Mutating an antibody Fv against an AsnC family regulator

A helix-borne glutamate, met by tyrosine and arginine side chains from the antibody, marked the site on the target, an AsnC family transcriptional regulator from Rhodobacterales. All structures and effects on binding described here were computed, not measured.

Target sequence: MSTPLFIQLRCKPGTTYRVAEEIALREIHSELYSTSGDYDLLMKLYVPEGEDVGKFINEQILDIPDIEHSFTTLTFKAF

Starting Fv: VH: QVQLVESGPGRVKPSQTLSLTCTVSGDSVNYKQNYWNWIRQPAGKELEWIGRINYTGRTYYNPSLKSRVTISVDRSKNEFSLTLNSVTAADTAVYFCGREDYSIGLDYWGQGTLVTVSS VL: AIQMTQSPSTLSASVGDRVTITCRASQDIYFFLAWYQQKPGKAPKLLIYDANNLYSGVPTRFSGSGSGTEFTLTISSLQPDDFASYYCQQGKALSTFGRGTKVEIK

In silico complex, binder last:
């Protein structure tokens, strides 16, 4: 059973809602929020067992236009 | 100078497969910013979005057509295509291909091609 | 699916009139609304994107407004070239078009 990943996305100015709606259409996240600070979106998702995490992110998320930067946080244990 | 041109047969028999190709010039189907769309319009009726495809081959389809539609991209020919299975007279329409700029919208359209479904 | 209700379906007007067309979405689409003009036998042309941005080359007499669920296309002084059909399109989700508004000569 995999633990969740958290991905923070920085979007080109003025594009955050459009990027968020594209992610929503892809139905790959469990939670998605707009945030303050250096990043614009915070996403929680699960990578299917047996998949390469980096490959999955590149193929399923990073092909979206206007994502300028992403930062992935792996998790190990839920409390 | 972006141009989109639809091509394919103008007549298809009921229950058969409608296939169209959109040839793109002045731009590339490989650009991340672009989504490639099919839209149709029956005579005297409303525009109906069929679906779109991005440069990686990711597709989005109108739920009412999803079971019958396939959109694909041919990067070597700079083309994208529409296949609609099991057609009926209700599928008679002018079919347009369109370029969608991700941050703008459908800013370039082909001239449209009439497809008639009849025996 | 997000339904787009466009009104009126037909509008009669004279050259010089101020024309207003309304588009209503069945759910919040933020600002993801485009307006298109279509003449008989032709492909649609983009007029307005993201609710209120004028597309390059479109005359300034066209303007768009609104957000959320209610949007308006305005032609400040109707010209002969403006007798056409107008469609809104939501771009928040899987795209849907309004049924169109035909602007006819009075």
């Amino acid at each position: 059973m995999s633990t969740p990943l958290f991905i923070q996305l920085r979007c080109k100015p003025g594009t955050t809602y459009r990027v968020a709606e594209e992610i929503a259409l892809r139905e790959i996240h469990s939670e998605l929020y707009s945030t303050s600070g250096d990043y614009d979106l915070l996403m929680k998702l699960y990578v299917p067992e047996g998949e390469d995490v980096g490959k999955f992110i590149n193929e399923q998320i990073l092909d979206i236009p206007d994502i300028e930067h992403s930062f992935t946080t792996l998790t190990f244990k839920a409390f | 100078q972006v141009q989109l041109v639809e091509s394919g047969p103008g007549r298809v028999k009921p229950s058969q497969t409608l296939s169209l190709t959109c040839t793109v010039s002045g731009d590339s189907v490989n650009y991340k910013q672009n989504y490639w769309n099919w839209i149709r319009q029956p005579a005297g009726k409303e525009l109906e979005w069929i679906g779109r495809i991005n440069y990686t081959g990711r597709t989005y389809y109108n739920p009412s057509l999803k079971s019958r539609v396939t959109i694909s991209v041919d990067r070597s020919k700079n083309e994208f295509s529409l296949t609609l299975n099991s057609v009926t007279a209700a599928d008679t329409a002018v079919y347009f291909c369109g370029r969608e700029d991700y941050s703008i919208g459908l800013d370039y359209w082909g001239q449209g091609t009439l497809v008639t479904v009849s025996s | 699916a997000i339904q787009m209700t466009q009104s009126p379906s037909t509008l009669s007007a004279s050259v010089g009139d101020r024309v207003t067309i309304t588009c209503r979405a069945s759910q919040d689409i933020y600002f993801f609304l485009a307006w298109y003009q279509q003449k008989p036998g032709k492909a649609p042309k983009l007029l307005i994107y993201d609710a209120n941005n004028l597309y390059s080359g479109v005359p300034t007499r066209f303007s768009g407004s609104g957000s959320g669920t209610e949007f308006t296309l305005t032609i400040s002084s109707l010209q002969p070239d403006d007798f056409a059909s107008y469609y809104c399109q939501q771009g928040k989700a899987l795209s849907t078009f309004g049924r169109g508004t035909k602007v006819e000569i009075k």

Numbering runs sequentially along each chain. Binder residues are labelled VH or VL, and unlabelled residues belong to the target. The glutamate, Glu22, lay on a helical face running from Tyr17 to Arg26, beside a loop spanning Leu62 to Ile67. Each candidate was made from the best design so far, called the parent.

The first candidate carried VH Lys32Arg in CDR-H1, where the lysine hydrogen-bonded to the Leu62 backbone and lay against Asp63 and Pro65. The binder with this mutation was predicted to roughly match the parent, which stayed. Arginine reached the backbone of both Leu62 and Ile64 but left Asp63, possibly an even trade.

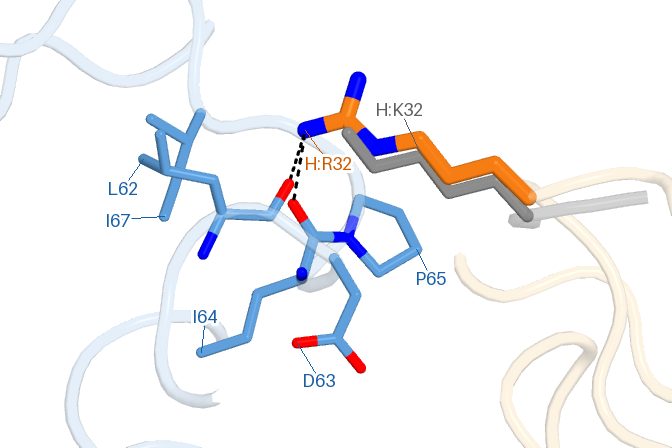
VH Lys32Arg beside Leu62, Ile64 and Pro65, with the old side chain gray, the new one orange and target residues blue. In every panel, a dashed line is a polar contact in that particular model; some don't hold up in repeat predictions, and the text doesn't count them.

VH Lys32Arg was then paired with VH Asn34Tyr, whose asparagine had no stable target contact. Against the parent, this variant won on predicted affinity and replaced it. The arginine now also bonded to the Ile67 backbone, VH Tyr102 met Ile64, and VL Tyr30 hydrogen-bonded to Glu21. Since arginine alone had tied, VH Tyr34 appeared to make the difference. It made no lasting contact itself and may have helped position the neighbouring loops.

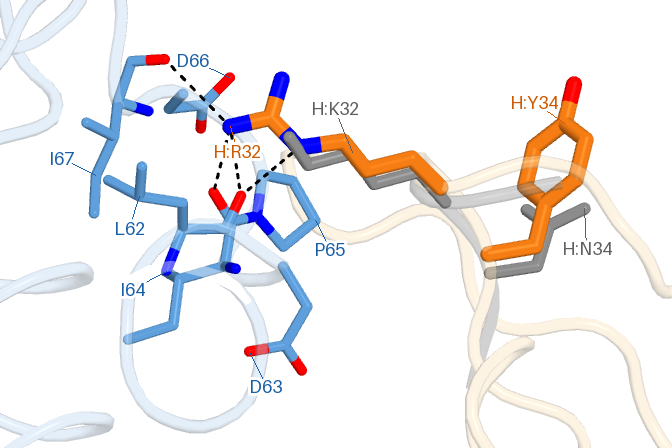
VH Lys32Arg and VH Asn34Tyr with the target loop from Leu62 to Ile67.

VL Phe31Asp replaced a CDR-L1 ring that only grazed Gly14 and Arg18. Judged against the parent, it conferred improved predicted binding and was kept. The aspartate held no steady contact, so direct interactions did not explain the gain. A negative charge near Arg18 may have suited this spot better than a little-used hydrophobic ring.

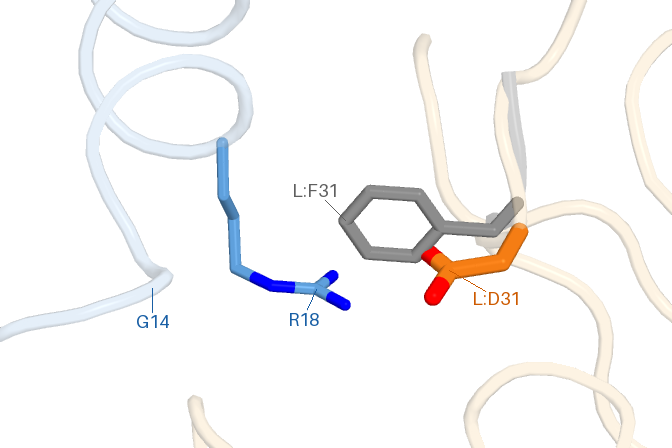
VL Phe31Asp with Gly14 and Arg18.

VH Ser103Asp changed a CDR-H3 serine that brushed Asp66. Carrying it, the binder formed a modelled interaction stronger than the parent's and became the new parent. The aspartate made a salt bridge to Lys12, which probably outweighed repulsion from nearby Asp66.

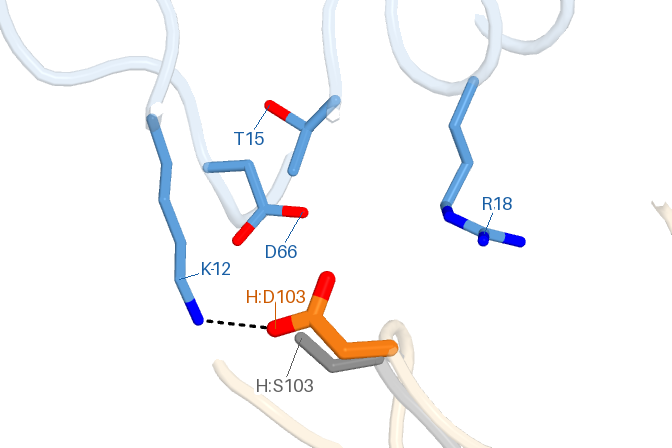
VH Ser103Asp with Lys12, Arg18 and Asp66.

VL Gly91Glu added an acid in CDR-L3, where the glycine had no regular contact with the target. The prediction flagged little change in affinity, and the parent stood. The glutamate only skimmed Arg18, apparently too loosely to benefit from the opposite charge.

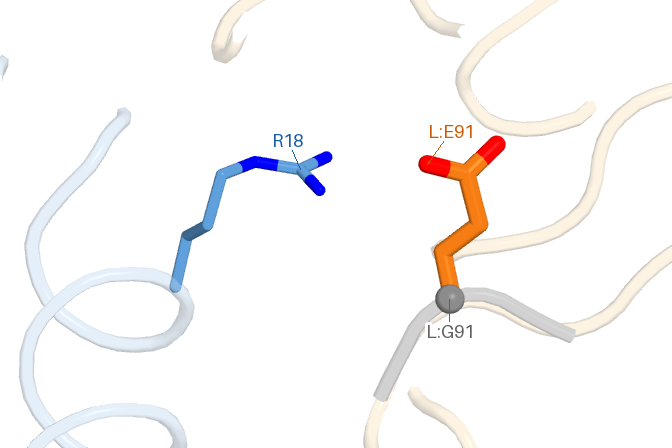
VL Gly91Glu with Arg18.

VH Asn54Met and VH Tyr102Ile came together. The CDR-H2 asparagine had hydrogen-bonded to Asp63. The CDR-H3 tyrosine had nestled among Arg18, Glu22, Ile64, Pro65 and Asp66, hydrogen-bonding to Glu22 and the Arg18 backbone. The binder with both mutations was predicted to underperform the parent by a wide margin and was dropped. Methionine merely rested against Asp63, isoleucine retained only Pro65, and VH Tyr35 lost its bond to Glu22, although new hydrogen bonds formed to the target loop. Losing the ring that spanned helix and loop was a plausible cause, but the pair did not isolate it.

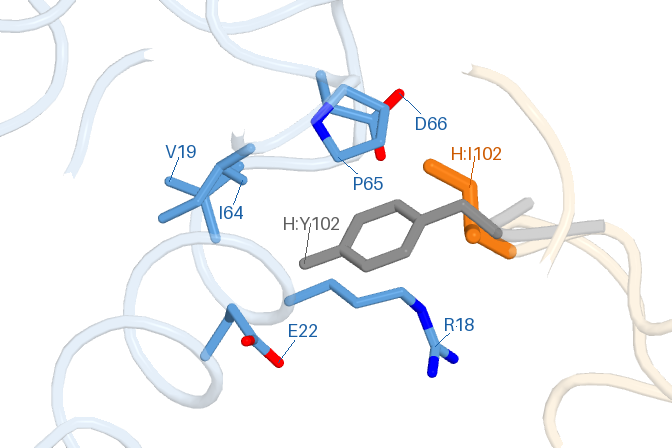
VH Tyr102Ile with Arg18, Glu22, Ile64 and Pro65.

VH Tyr60Phe removed the hydroxyl from a CDR-H2 tyrosine that hydrogen-bonded to Glu22 and Arg26 and leaned on Glu22 and Leu25. Against the parent, the variant roughly tied on computed affinity and was not adopted. Phenylalanine lay against Glu22, Leu25 and Arg26, suggesting that the ring could serve here without the hydrogen bonds.

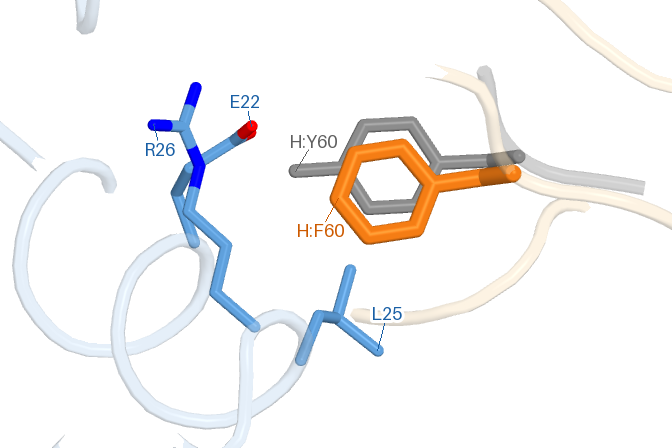
VH Tyr60Phe with Glu22, Leu25 and Arg26.

VL Tyr30Trp and VL Phe32Leu altered the CDR-L1 rings that met Tyr17. The tyrosine had also touched and hydrogen-bonded to Glu21, while the phenylalanine had contacted Arg18. Judged against the parent, the pair conferred diminished predicted binding and was set aside. Tryptophan kept the packing without the hydrogen bond, and leucine no longer reached Tyr17. Arg18 exchanged its salt bridge with VL Asp50 for one with VH Glu100, and the bridge from VH Arg58 to Asp63 disappeared. Either mutation might have unsettled the fit along the helix.

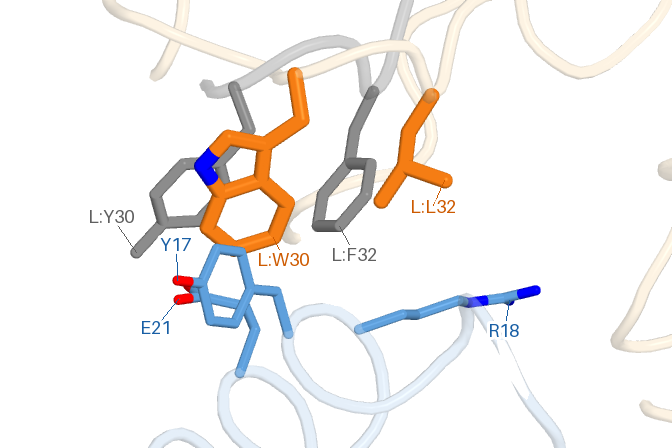
VL Tyr30Trp and VL Phe32Leu with Tyr17, Arg18 and Glu21.

VH Asp103Gly and VL Leu94Gln replaced the acid paired with Lys12 and the CDR-L3 leucine resting on Leu25. Carrying both, the binder formed a weaker modelled interaction than the parent, which was retained. Glycine scarcely reached Arg18, and glutamine made only glancing contact with Leu25. The missing salt bridge, the poorer hydrophobic contact or both could have been responsible.

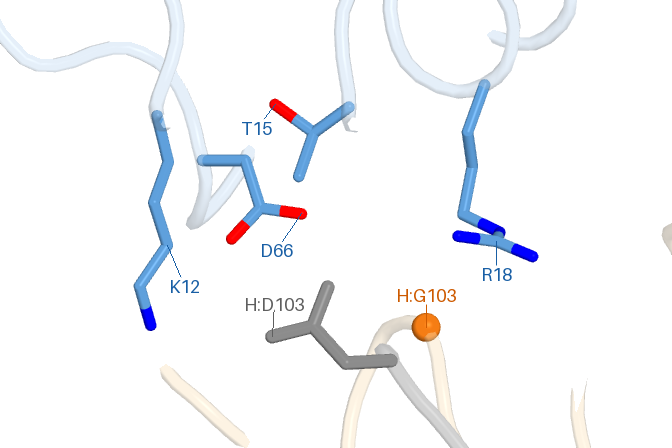
VH Asp103Gly with Lys12, Arg18 and Asp66.

VL Tyr30Lys put a positive charge in place of the ring that contacted Tyr17 and bonded to Glu21. The prediction flagged a large affinity loss, and the mutation was discarded. Lysine still touched Tyr17 and formed a salt bridge with Glu21, but VL Lys92 shifted from Glu21 toward the like-charged Arg18. The new ion pair apparently could not make up for the broad aromatic surface and the disturbance around it.

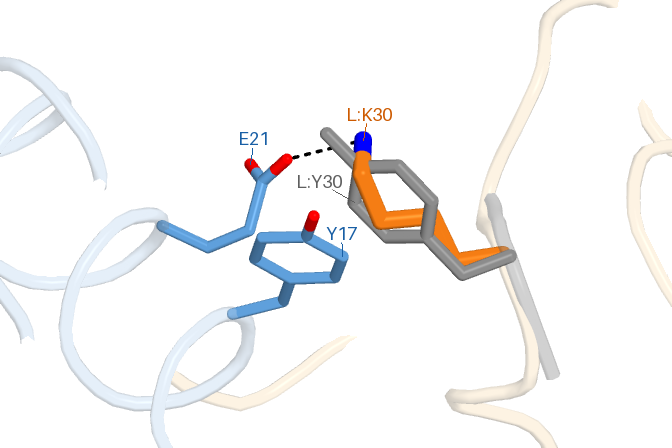
VL Tyr30Lys with Tyr17 and Glu21.

VH Tyr60Asn and VH Asp103Ser removed the tyrosine that engaged Glu22, Leu25 and Arg26, along with the acid facing Lys12. The binder with this pair was predicted to fall far short of the parent and went no further. Neither new residue held a stable contact, and Glu22 lost its hydrogen bond with VH Tyr102 while gaining a salt bridge with VH Arg52. The serine undid an earlier gain, and losing the ring probably added to the cost, though the asparagine was never tried alone.

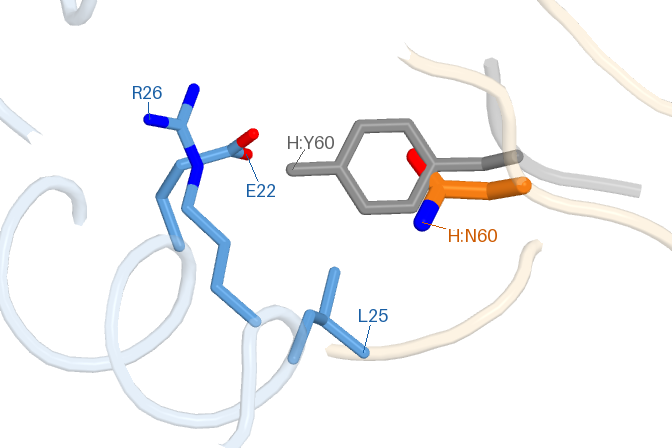
VH Tyr60Asn with Glu22, Leu25 and Arg26.

VH Tyr55Phe trimmed the hydroxyl from a CDR-H2 ring lying against Asp63. Against the parent, the variant came out about even on predicted affinity, so the tyrosine stayed. Phenylalanine made the same contact, implying that the hydroxyl contributed little. An added salt bridge between VH Asp103 and Arg18 brought no evident benefit.

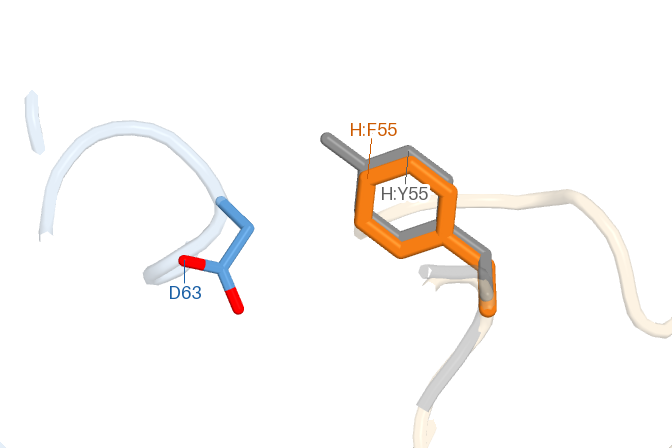
VH Tyr55Phe with Asp63.

VH Tyr102Lys exchanged the tyrosine lodged between Arg18, Glu22 and the target loop for a flexible, positively charged side chain. Judged against the parent, it conferred greatly diminished predicted binding and was rejected. The modelled complex was too uncertain for new contacts to be read. Although Glu22 and Asp66 offered opposite charges, the position seemed to need the tyrosine's shape and hydrogen bonding, consistent with the isoleucine candidate.

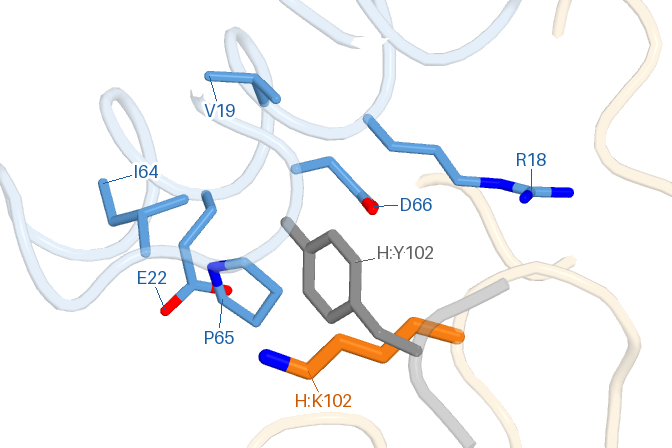
VH Tyr102Lys with Arg18, Glu22, Pro65 and Asp66.

VH Arg32Lys restored the starting residue where arginine touched Pro65 and bonded to the backbone of Leu62, Ile64 and Ile67. Carrying it, the binder formed a modelled interaction about equal to the parent's, and arginine remained. Lysine bonded to the Leu62 backbone and sat against Asp63 and Pro65. The tie supported VH Asn34Tyr as the source of the earlier paired gain.

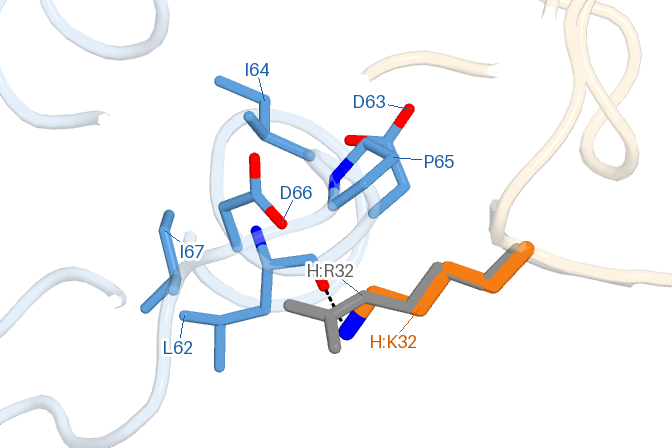
VH Arg32Lys with Leu62, Asp63, Ile64, Pro65 and Ile67.

VH Gln33Trp enlarged a CDR-H1 residue in marginal contact with Pro65. The prediction flagged an affinity loss, and the parent was kept. Tryptophan engaged Pro65 just as faintly, leaving the loss unexplained by contacts. Its bulk may have disturbed the binder's loop.

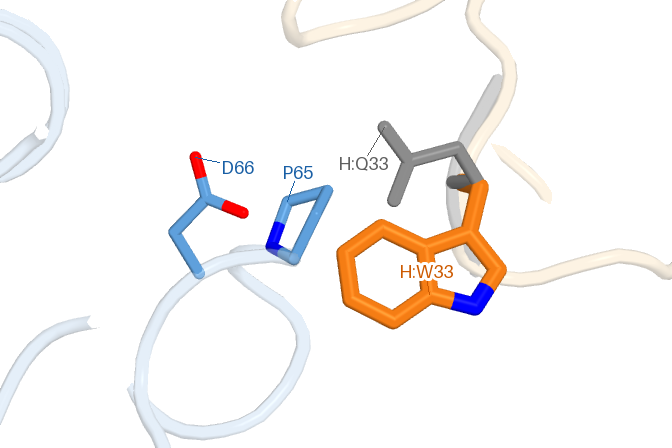
VH Gln33Trp with Pro65 and Asp66.

The best design overall carried VH Lys32Arg, VH Asn34Tyr, VH Ser103Asp and VL Phe31Asp. It was predicted to bind far better than the starting Fv, with a confidently modelled interface.

Final Fv: VH: QVQLVESGPGRVKPSQTLSLTCTVSGDSVNYRQYYWNWIRQPAGKELEWIGRINYTGRTYYNPSLKSRVTISVDRSKNEFSLTLNSVTAADTAVYFCGREDYDIGLDYWGQGTLVTVSS VL: AIQMTQSPSTLSASVGDRVTITCRASQDIYDFLAWYQQKPGKAPKLLIYDANNLYSGVPTRFSGSGSGTEFTLTISSLQPDDFASYYCQQGKALSTFGRGTKVEIK

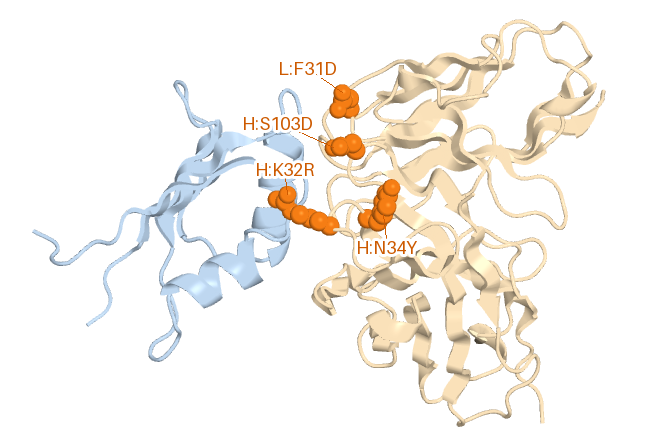
The whole final complex, with the target pale blue, the binder pale orange and the side chains that differ from the start as orange spheres.

Against this target, the predictions favored aromatic side chains along the helix: tyrosine at VH 102 between helix and loop, tyrosine at VL 30 against Tyr17 and Glu21, and either tyrosine or phenylalanine at VH 60 over Leu25. They also favored aspartate at VH 103 to pair with Lys12 and, just outside direct contact, aspartate at VL 31 and tyrosine at VH 34. Lysine or arginine served at VH 32 for bonding to the loop backbone, as did tyrosine or phenylalanine at VH 55. VL Phe32 and VL Leu94 seemed worth keeping, though that evidence came only from paired mutations. The predictions argued against tryptophan at VH 33 and, most strongly, against trading the tyrosines at VH 102 or VL 30 for lysine, even with target acids close by.